# Side-chain swaps in an antibody against a Zooshikella glyoxalase-family protein

A glycine just past the end of a helix was the most distinctive residue at this site, a spot with no side chain among leucines, isoleucines and charged residues. It belonged to the target, a glyoxalase/bleomycin resistance/dioxygenase family protein from Zooshikella, and the binder was an antibody Fv. All structures and binding changes here came from a model's predictions for each mutant, and none was measured.

Target: MNQPDFSLHHVALTCRNLEKQQQFYEKLGFNLQRRYSDAHCSIIHMLLGSFCLEMFVFTESASPILEPKPLAQHLKQPGWQHIALKVSDLLAAREWFINEHGLIPSEIQQGRTGIQYFFIQDPEENYVEIIQA

Starting Fv: VH: DVQLQESGPSLVKPSQTLSLTCSVTGDPSKVPAASWIRKFPGNRLEYMGYVLPNGKSGYNPSLKSRISITRDTSKNQYYLDLNSVTTEDTATYYCANLALYYWGQGTLVTVSA VL: DIVLTQSPATLSVTPGNSVSLSCRASQSIIQELHWYQQKSHESPRLLIKFASRSLSGIPSRFSGSGSGTDFTLSINSVETEDFGMYFCQQNYKKLFTFGGGTKLEIK

Predicted complex (target, then binder):
């Protein structure tokens, strides 16, 4: 029996403010591909190359706002952690975030696998890793 | 194009609060966050601190408790308050964007009795 | 805090000669070291980013090198308009800092 023809489609997150999330990811080069709304939720699909980010907002906000954990504590929690975006020039990318988003990314570090990286947070305080392979 | 312009008093008495305004004109989107820097008479530069779009600030520990950096997005302005000044705070004060690409022309503030 | 130590404090040079200015960081800042020029009555001007990357419009006689903790700004064939203060600056850590400066003056 042949293995099914799997391929990547999307990763999803739930948001409180879809417009802020859309604006943030548009600055990273994501393009809005699809949107949907009904009485219960709104959904957008944003594409960067073949990578699709699906974002939801629900009419009924179910969870209280939790304070973000420092990255080190966050990484120790089991579950999906973060997405990673690749750039060709990590130094320039880090400065670009400072200039264009007015934020201060984490320090550039070398990971245990030899990949250099830094982290940012989106408007919902999700961690996004920026790497140079 | 973007321009930054410092304004405020040129003379402040010791123990008073030094208050400066940075006005951003041209393309304010190039200054989503701002820094304050000062140059002492001996030509030494000191990074004073910053304010981010979310309102969070970071300050040089040597100025801790005496400094406040704030913003008013509706006016495209950033503010520096330095409390309890002494003659050692006499300097030229600059505002800049966070990454220090765009600088104001600077304003000399003399602290003297 | 990351301390940047510049040397020498003053460098006297005859126009046409070449010079090197040093900046040493108290800990590794990888290549997150930037060089500024400040002439009398002017705001600082960014020359070099990331230790070695010249900005557009900067004369080719300016070049930078180094990584980690030791950095150098070189000026090949100094011109009279190059006299003034030179500062290194780091933005590797949240609290950005400047070096103490090197004054470049005519001999």

H: and L: mark the binder's heavy and light chains, each numbered sequentially, and residues without a prefix are the target's. Each mutant was made from, and compared with, the best design so far, called the template.

## 1. H:A99G and L:F96D

Here's what A to G at position H:99 and F to D at position L:96 did: they raised predicted affinity. In CDR-H3, H:A99 had only grazed E95, I98 and N99, whereas glycine made a backbone hydrogen bond to N99, perhaps because losing the methyl allowed a closer approach. L:F96 had brushed I104, and aspartate made no lasting contact. H:L52 picked up I104, while H:Y101 lost its hydrogen bond to E95. Neither swap could be credited alone, and the pair became the template.

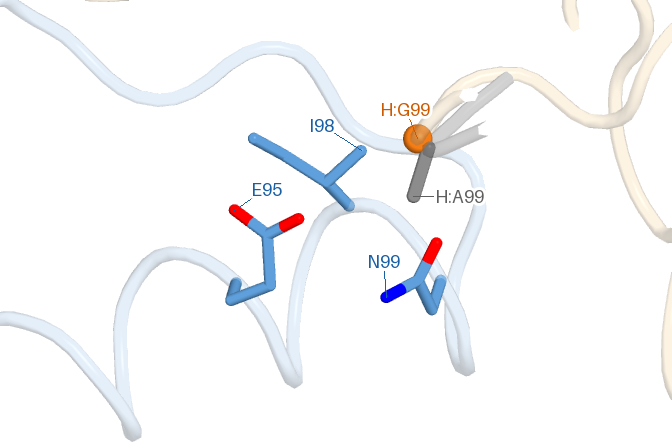
H:A99G beside E95, I98 and N99, with the old side chain gray, the new one orange and target residues blue. Each close-up shows one of several predicted models, with close polar atoms joined by dashes; the discussion ignores those that don't recur across predictions.

## 2. H:N97H and L:R53D

With N to H at position H:97 and R to D at position L:53, one would have expected much weaker binding. H:N97 had hydrogen-bonded to N99, and L:R53 had formed a salt bridge with D89. The mutant could not be placed reliably. A bulkier ring at N99 or an acid facing D89 could each have been responsible.

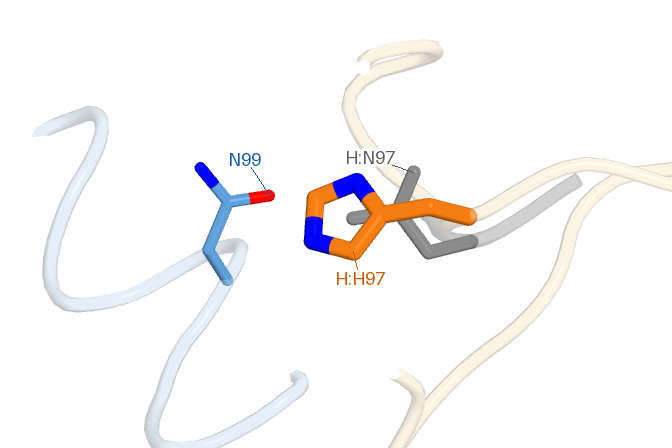
H:N97H near N99, overlaid on the template's pose.

## 3. L:K93N

The mutant with K to N at position L:93 looked like a worse binder in the model. Both side chains lay against E107 from CDR-L3, and H:L98 gained contact with I104, so the contacts did not explain the drop. Losing a positive charge beside a glutamate was one possible cause.

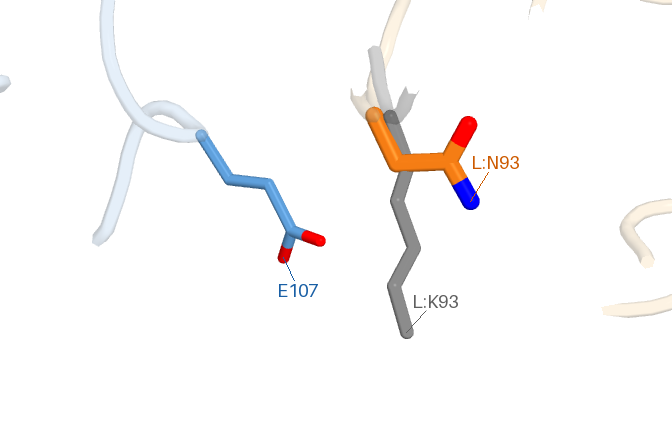
L:K93N beside E107.

## 4. H:P53Y

P to Y at position H:53 yielded a tighter predicted binder. The CDR-H2 proline had rested on G102 alone. Tyrosine covered H101, G102 and L103 and formed a backbone-to-backbone hydrogen bond with G102, while H:P32 gained contact with E100. Replacing proline frees a backbone NH, and a flat ring can lie close over a glycine, so both features plausibly helped. This became the template.

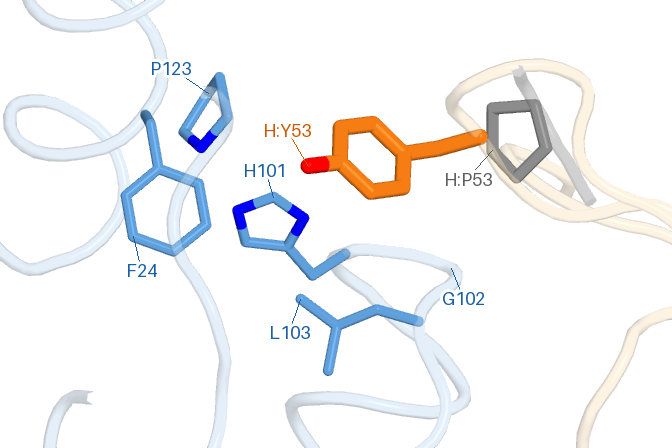
H:P53Y with F24, H101, G102, L103 and P123.

## 5. H:K30S and H:L52Y

Given K to S at position H:30 and L to Y at position H:52, the Fv was predicted to bind far less strongly. H:K30 had only skimmed N99 and E100, while H:L52 had sat against I104. No dependable pose emerged. Crowding at I104 seemed the likelier problem, though the swaps were not tested apart.

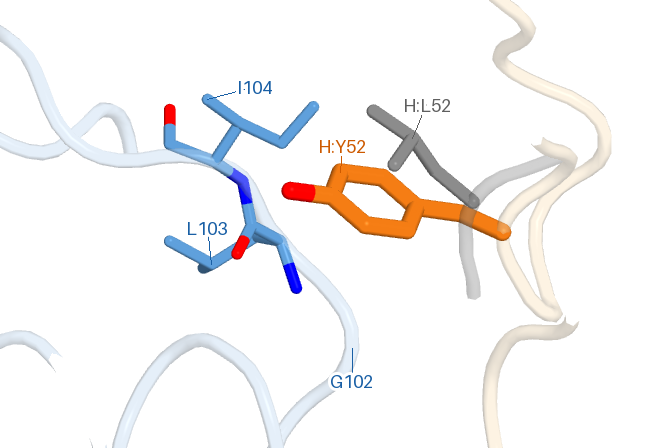
H:L52Y near G102, L103 and I104, overlaid on the template's pose.

## 6. H:Y50W and L:F50V

Y to W at position H:50, with F to V at position L:50, sharply lowered predicted affinity. H:Y50 had leaned on I104, and L:F50 had covered L91, A92 and E95 on the helix. The model found no convincing arrangement for the mutant. Tryptophan may have been too large, or valine too short to replace the ring.

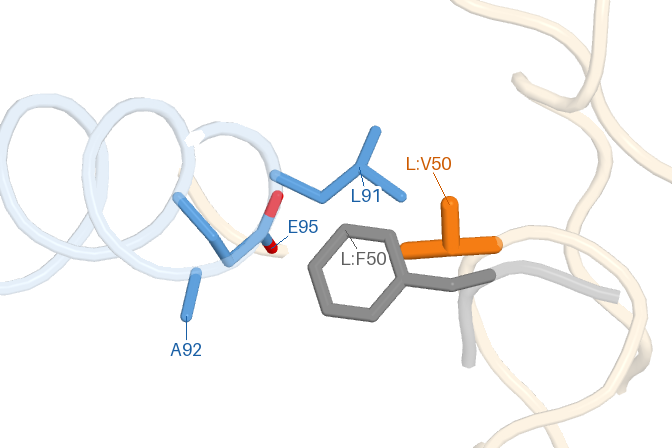
L:F50V near L91, A92 and E95, overlaid on the template's pose.

## 7. H:P32H and H:L98W

After P to H at position H:32 and L to W at position H:98, one would have expected a far looser complex. H:P32 had lain along N99 through G102, and H:L98 had nestled among I98, G102, L103 and I104. The mutant's pose was uncertain, possibly because these close-fitting spots had no room for larger rings.

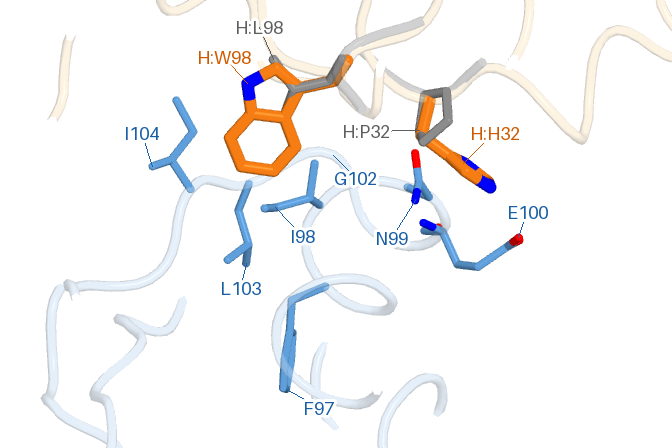
H:P32H and H:L98W around I98, N99, E100, G102 and I104, overlaid on the template's pose.

## 8. H:P32L and L:N91W

The mutant with P to L at position H:32 and N to W at position L:91 looked much worse in the prediction. Of proline's contacts, leucine kept only H101, which H:Y53 no longer reached. L:W91 retained the backbone hydrogen bond to R94 but traded asparagine's hydrogen bond to E95 for packing against E95 and I98. The added bulk apparently did not repay these losses.

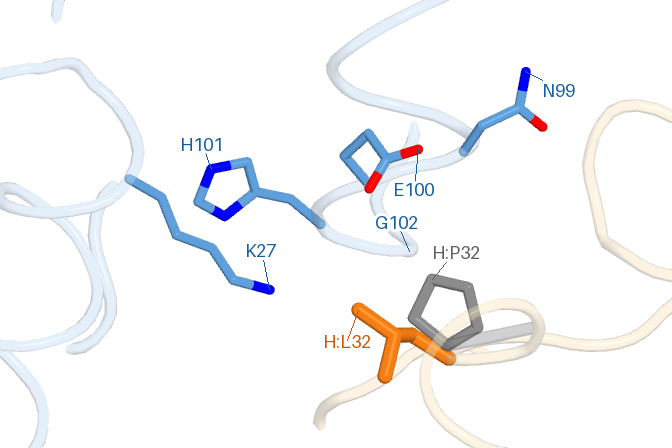
H:P32L with K27, N99, E100, H101 and G102.

## 9. H:Y50T and L:Y92F

Y to T at position H:50, plus Y to F at position L:92, gave a far weaker modelled binder. Threonine fell out of contact with I104. L:F92 kept tyrosine's backbone hydrogen bond to R94 and its packing on E107, and L:Q31 gained L91. That pointed to the missing H:50 ring, without proving it.

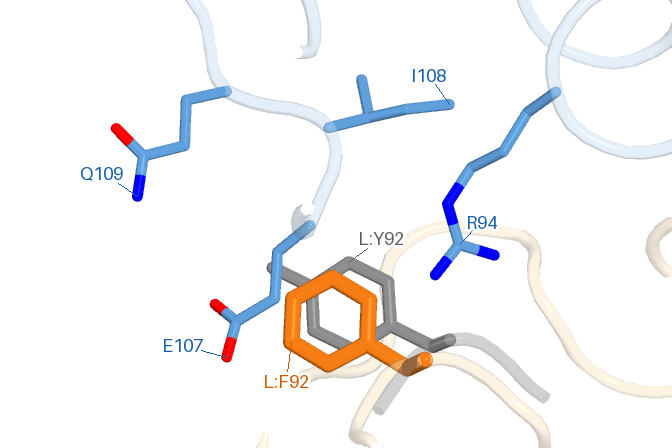
L:Y92F with R94, E107, I108 and Q109.

## 10. H:Y101L and L:F50D

Carrying Y to L at position H:101 and F to D at position L:50, the Fv was expected to bind much less strongly. Both rings had lain on the helix, H:Y101 against E95 and N99, and L:F50 against L91, A92 and E95. No trustworthy pose remained. Besides the lost surface, an aspartate near E95 could have been repelled.

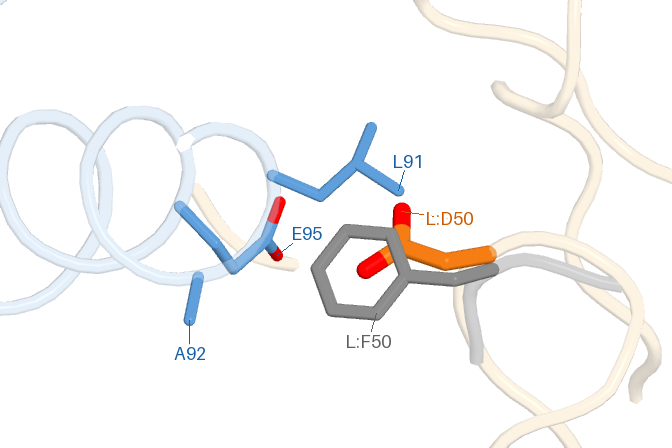
L:F50D near L91, A92 and E95, overlaid on the template's pose.

## 11. H:Y53I and L:I30N

Here's what Y to I at position H:53 and I to N at position L:30 did: they cut predicted affinity steeply. Isoleucine kept H101 and the backbone bond to G102 but lost L103, and L:N30 hardly reached I108, where L:I30 had packed. Elsewhere, H:P32 lost E100, L:Y92 exchanged its backbone bond to R94 for a hydrogen bond to E107, and L:Q31 and L:R53 met L91. Thinner hydrophobic contact in both places may have shifted the fit.

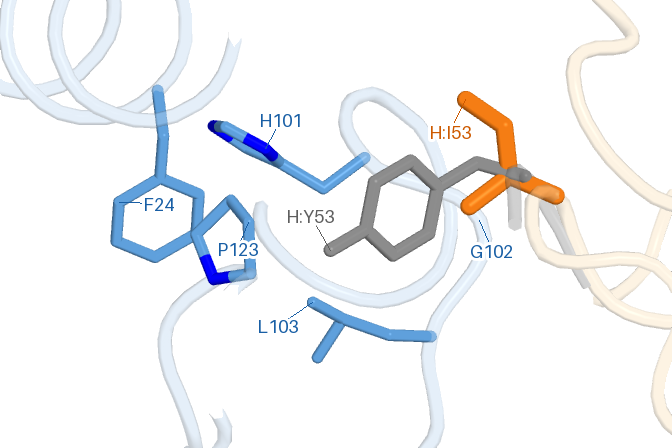
H:Y53I with F24, H101, G102, L103 and P123.

## 12. H:G99Y and L:F50N

With G to Y at position H:99 and F to N at position L:50, one would have expected far poorer binding. The template had a glycine backbone bond to N99 and the L:F50 ring over L91, A92 and E95, but the mutant had no credible placement. Tyrosine probably crowded the helix, although losing L:F50 could also have sufficed.

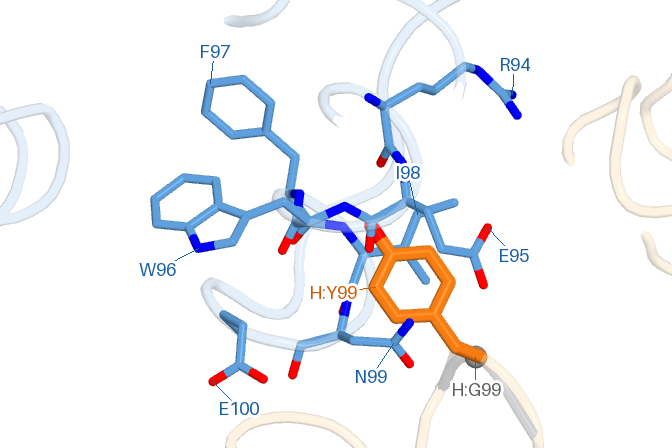
H:G99Y near E95, I98 and N99, overlaid on the template's pose.

## 13. H:L98I

The mutant with L to I at position H:98 looked like a weaker binder in the model. Isoleucine still touched I98 and I104 but lost leucine's contacts with G102 and L103. The two are isomers, so shape probably mattered: branching next to the backbone seemed to fill this spot less well.

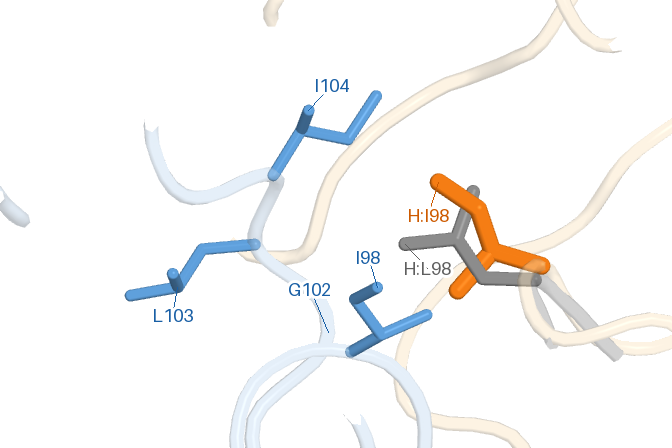
H:L98I among I98, G102, L103 and I104.

## 14. H:P32Q and L:E32D

P to Q at position H:32, together with E to D at position L:32, yielded a looser predicted binder. Glutamine hydrogen-bonded to K27 and kept E100 and H101, but lost N99 and G102. Aspartate preserved the salt bridge to R94 and avoided glutamate's close approach to E95, yet gave up packing on L91 and R94. The lost packing seemed to outweigh the polar gains.

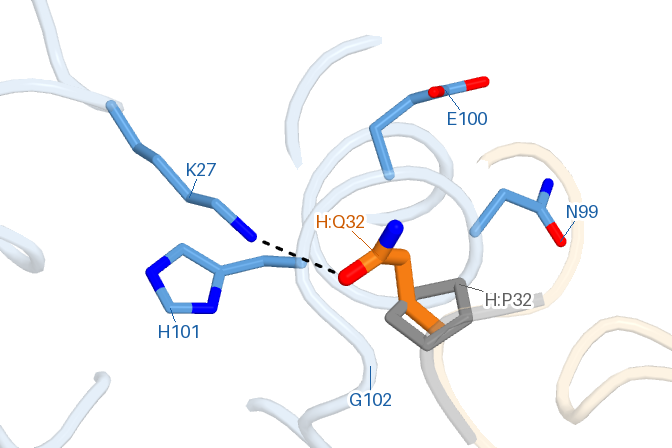
H:P32Q with K27, N99, E100, H101 and G102.

## 15. L:E32L and L:D96W

Given E to L at position L:32 and D to W at position L:96, the Fv was predicted to bind more strongly. Leucine stayed on L91, giving up the packing and salt bridge with R94 but removing a negative charge near E95. Tryptophan reached I98 and I104, where aspartate had made no steady contact. Extra hydrophobic burial, less repulsion or both could have helped. The pair became the template.

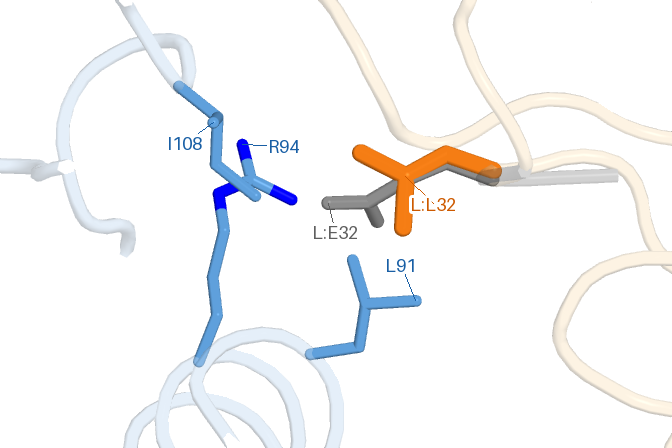
L:E32L with L91, R94 and I108.

## 16. L:R53L

R to L at position L:53 left predicted affinity about the same. The CDR-L2 salt bridge to D89 disappeared, and leucine found no lasting partner. The bridge was evidently worth little, as is common for exposed charge pairs. The template kept arginine.

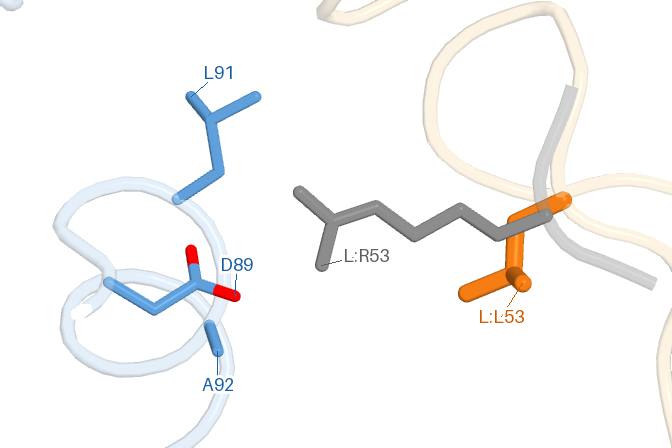
L:R53L near D89, L91 and A92.

## What the predictions favored

The best design was mutant 15, which carried H:P53Y, H:A99G, L:E32L and L:F96W relative to the start. Its predicted binding was far better than the starting Fv's, with a confidently modelled interface.

Final Fv: VH: DVQLQESGPSLVKPSQTLSLTCSVTGDPSKVPAASWIRKFPGNRLEYMGYVLYNGKSGYNPSLKSRISITRDTSKNQYYLDLNSVTTEDTATYYCANLGLYYWGQGTLVTVSA VL: DIVLTQSPATLSVTPGNSVSLSCRASQSIIQLLHWYQQKSHESPRLLIKFASRSLSGIPSRFSGSGSGTDFTLSINSVETEDFGMYFCQQNYKKLWTFGGGTKLEIK

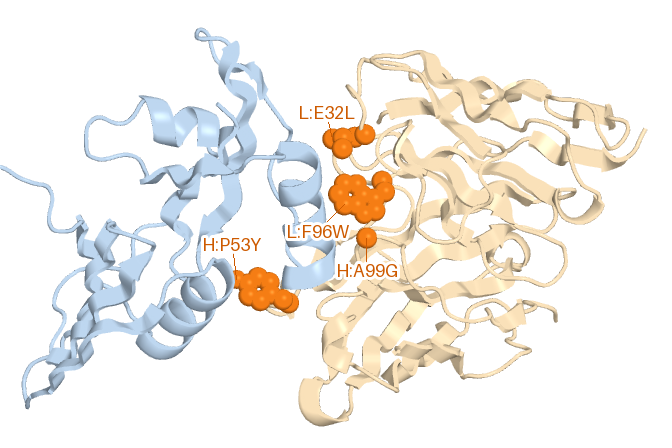
The final complex, with the target pale blue, the binder pale orange and side chains that differ from the start as orange spheres.

The predictions favored close, mostly hydrophobic cover over I98 and the G102 to I104 loop. The clearest evidence, from single swaps, supported tyrosine over proline at H:53 and leucine over isoleucine at H:98. Paired swaps suggested keeping compact H:P32 at the helix end, with H:Y50, H:L52 and L:W96 around I104.

Along the helix, the favored design put L:L32 and L:F50 on L91, H:Y101 on E95, and little H:G99 against N99. It also kept hydrogen bonds from H:N97 to N99 and from L:N91 to R94 and E95. Farther out, L:I30 covered I108, and lysine beat asparagine at L:93 beside E107.

The changes to avoid, judging mostly from pairs, were bulky rings at H:32, H:98 or H:99, smaller replacements for the aromatics at H:50 and L:50, and probably acids near E95. Salt bridges seemed less important than fit: the one to D89 was dispensable, and the best design did without the one to R94.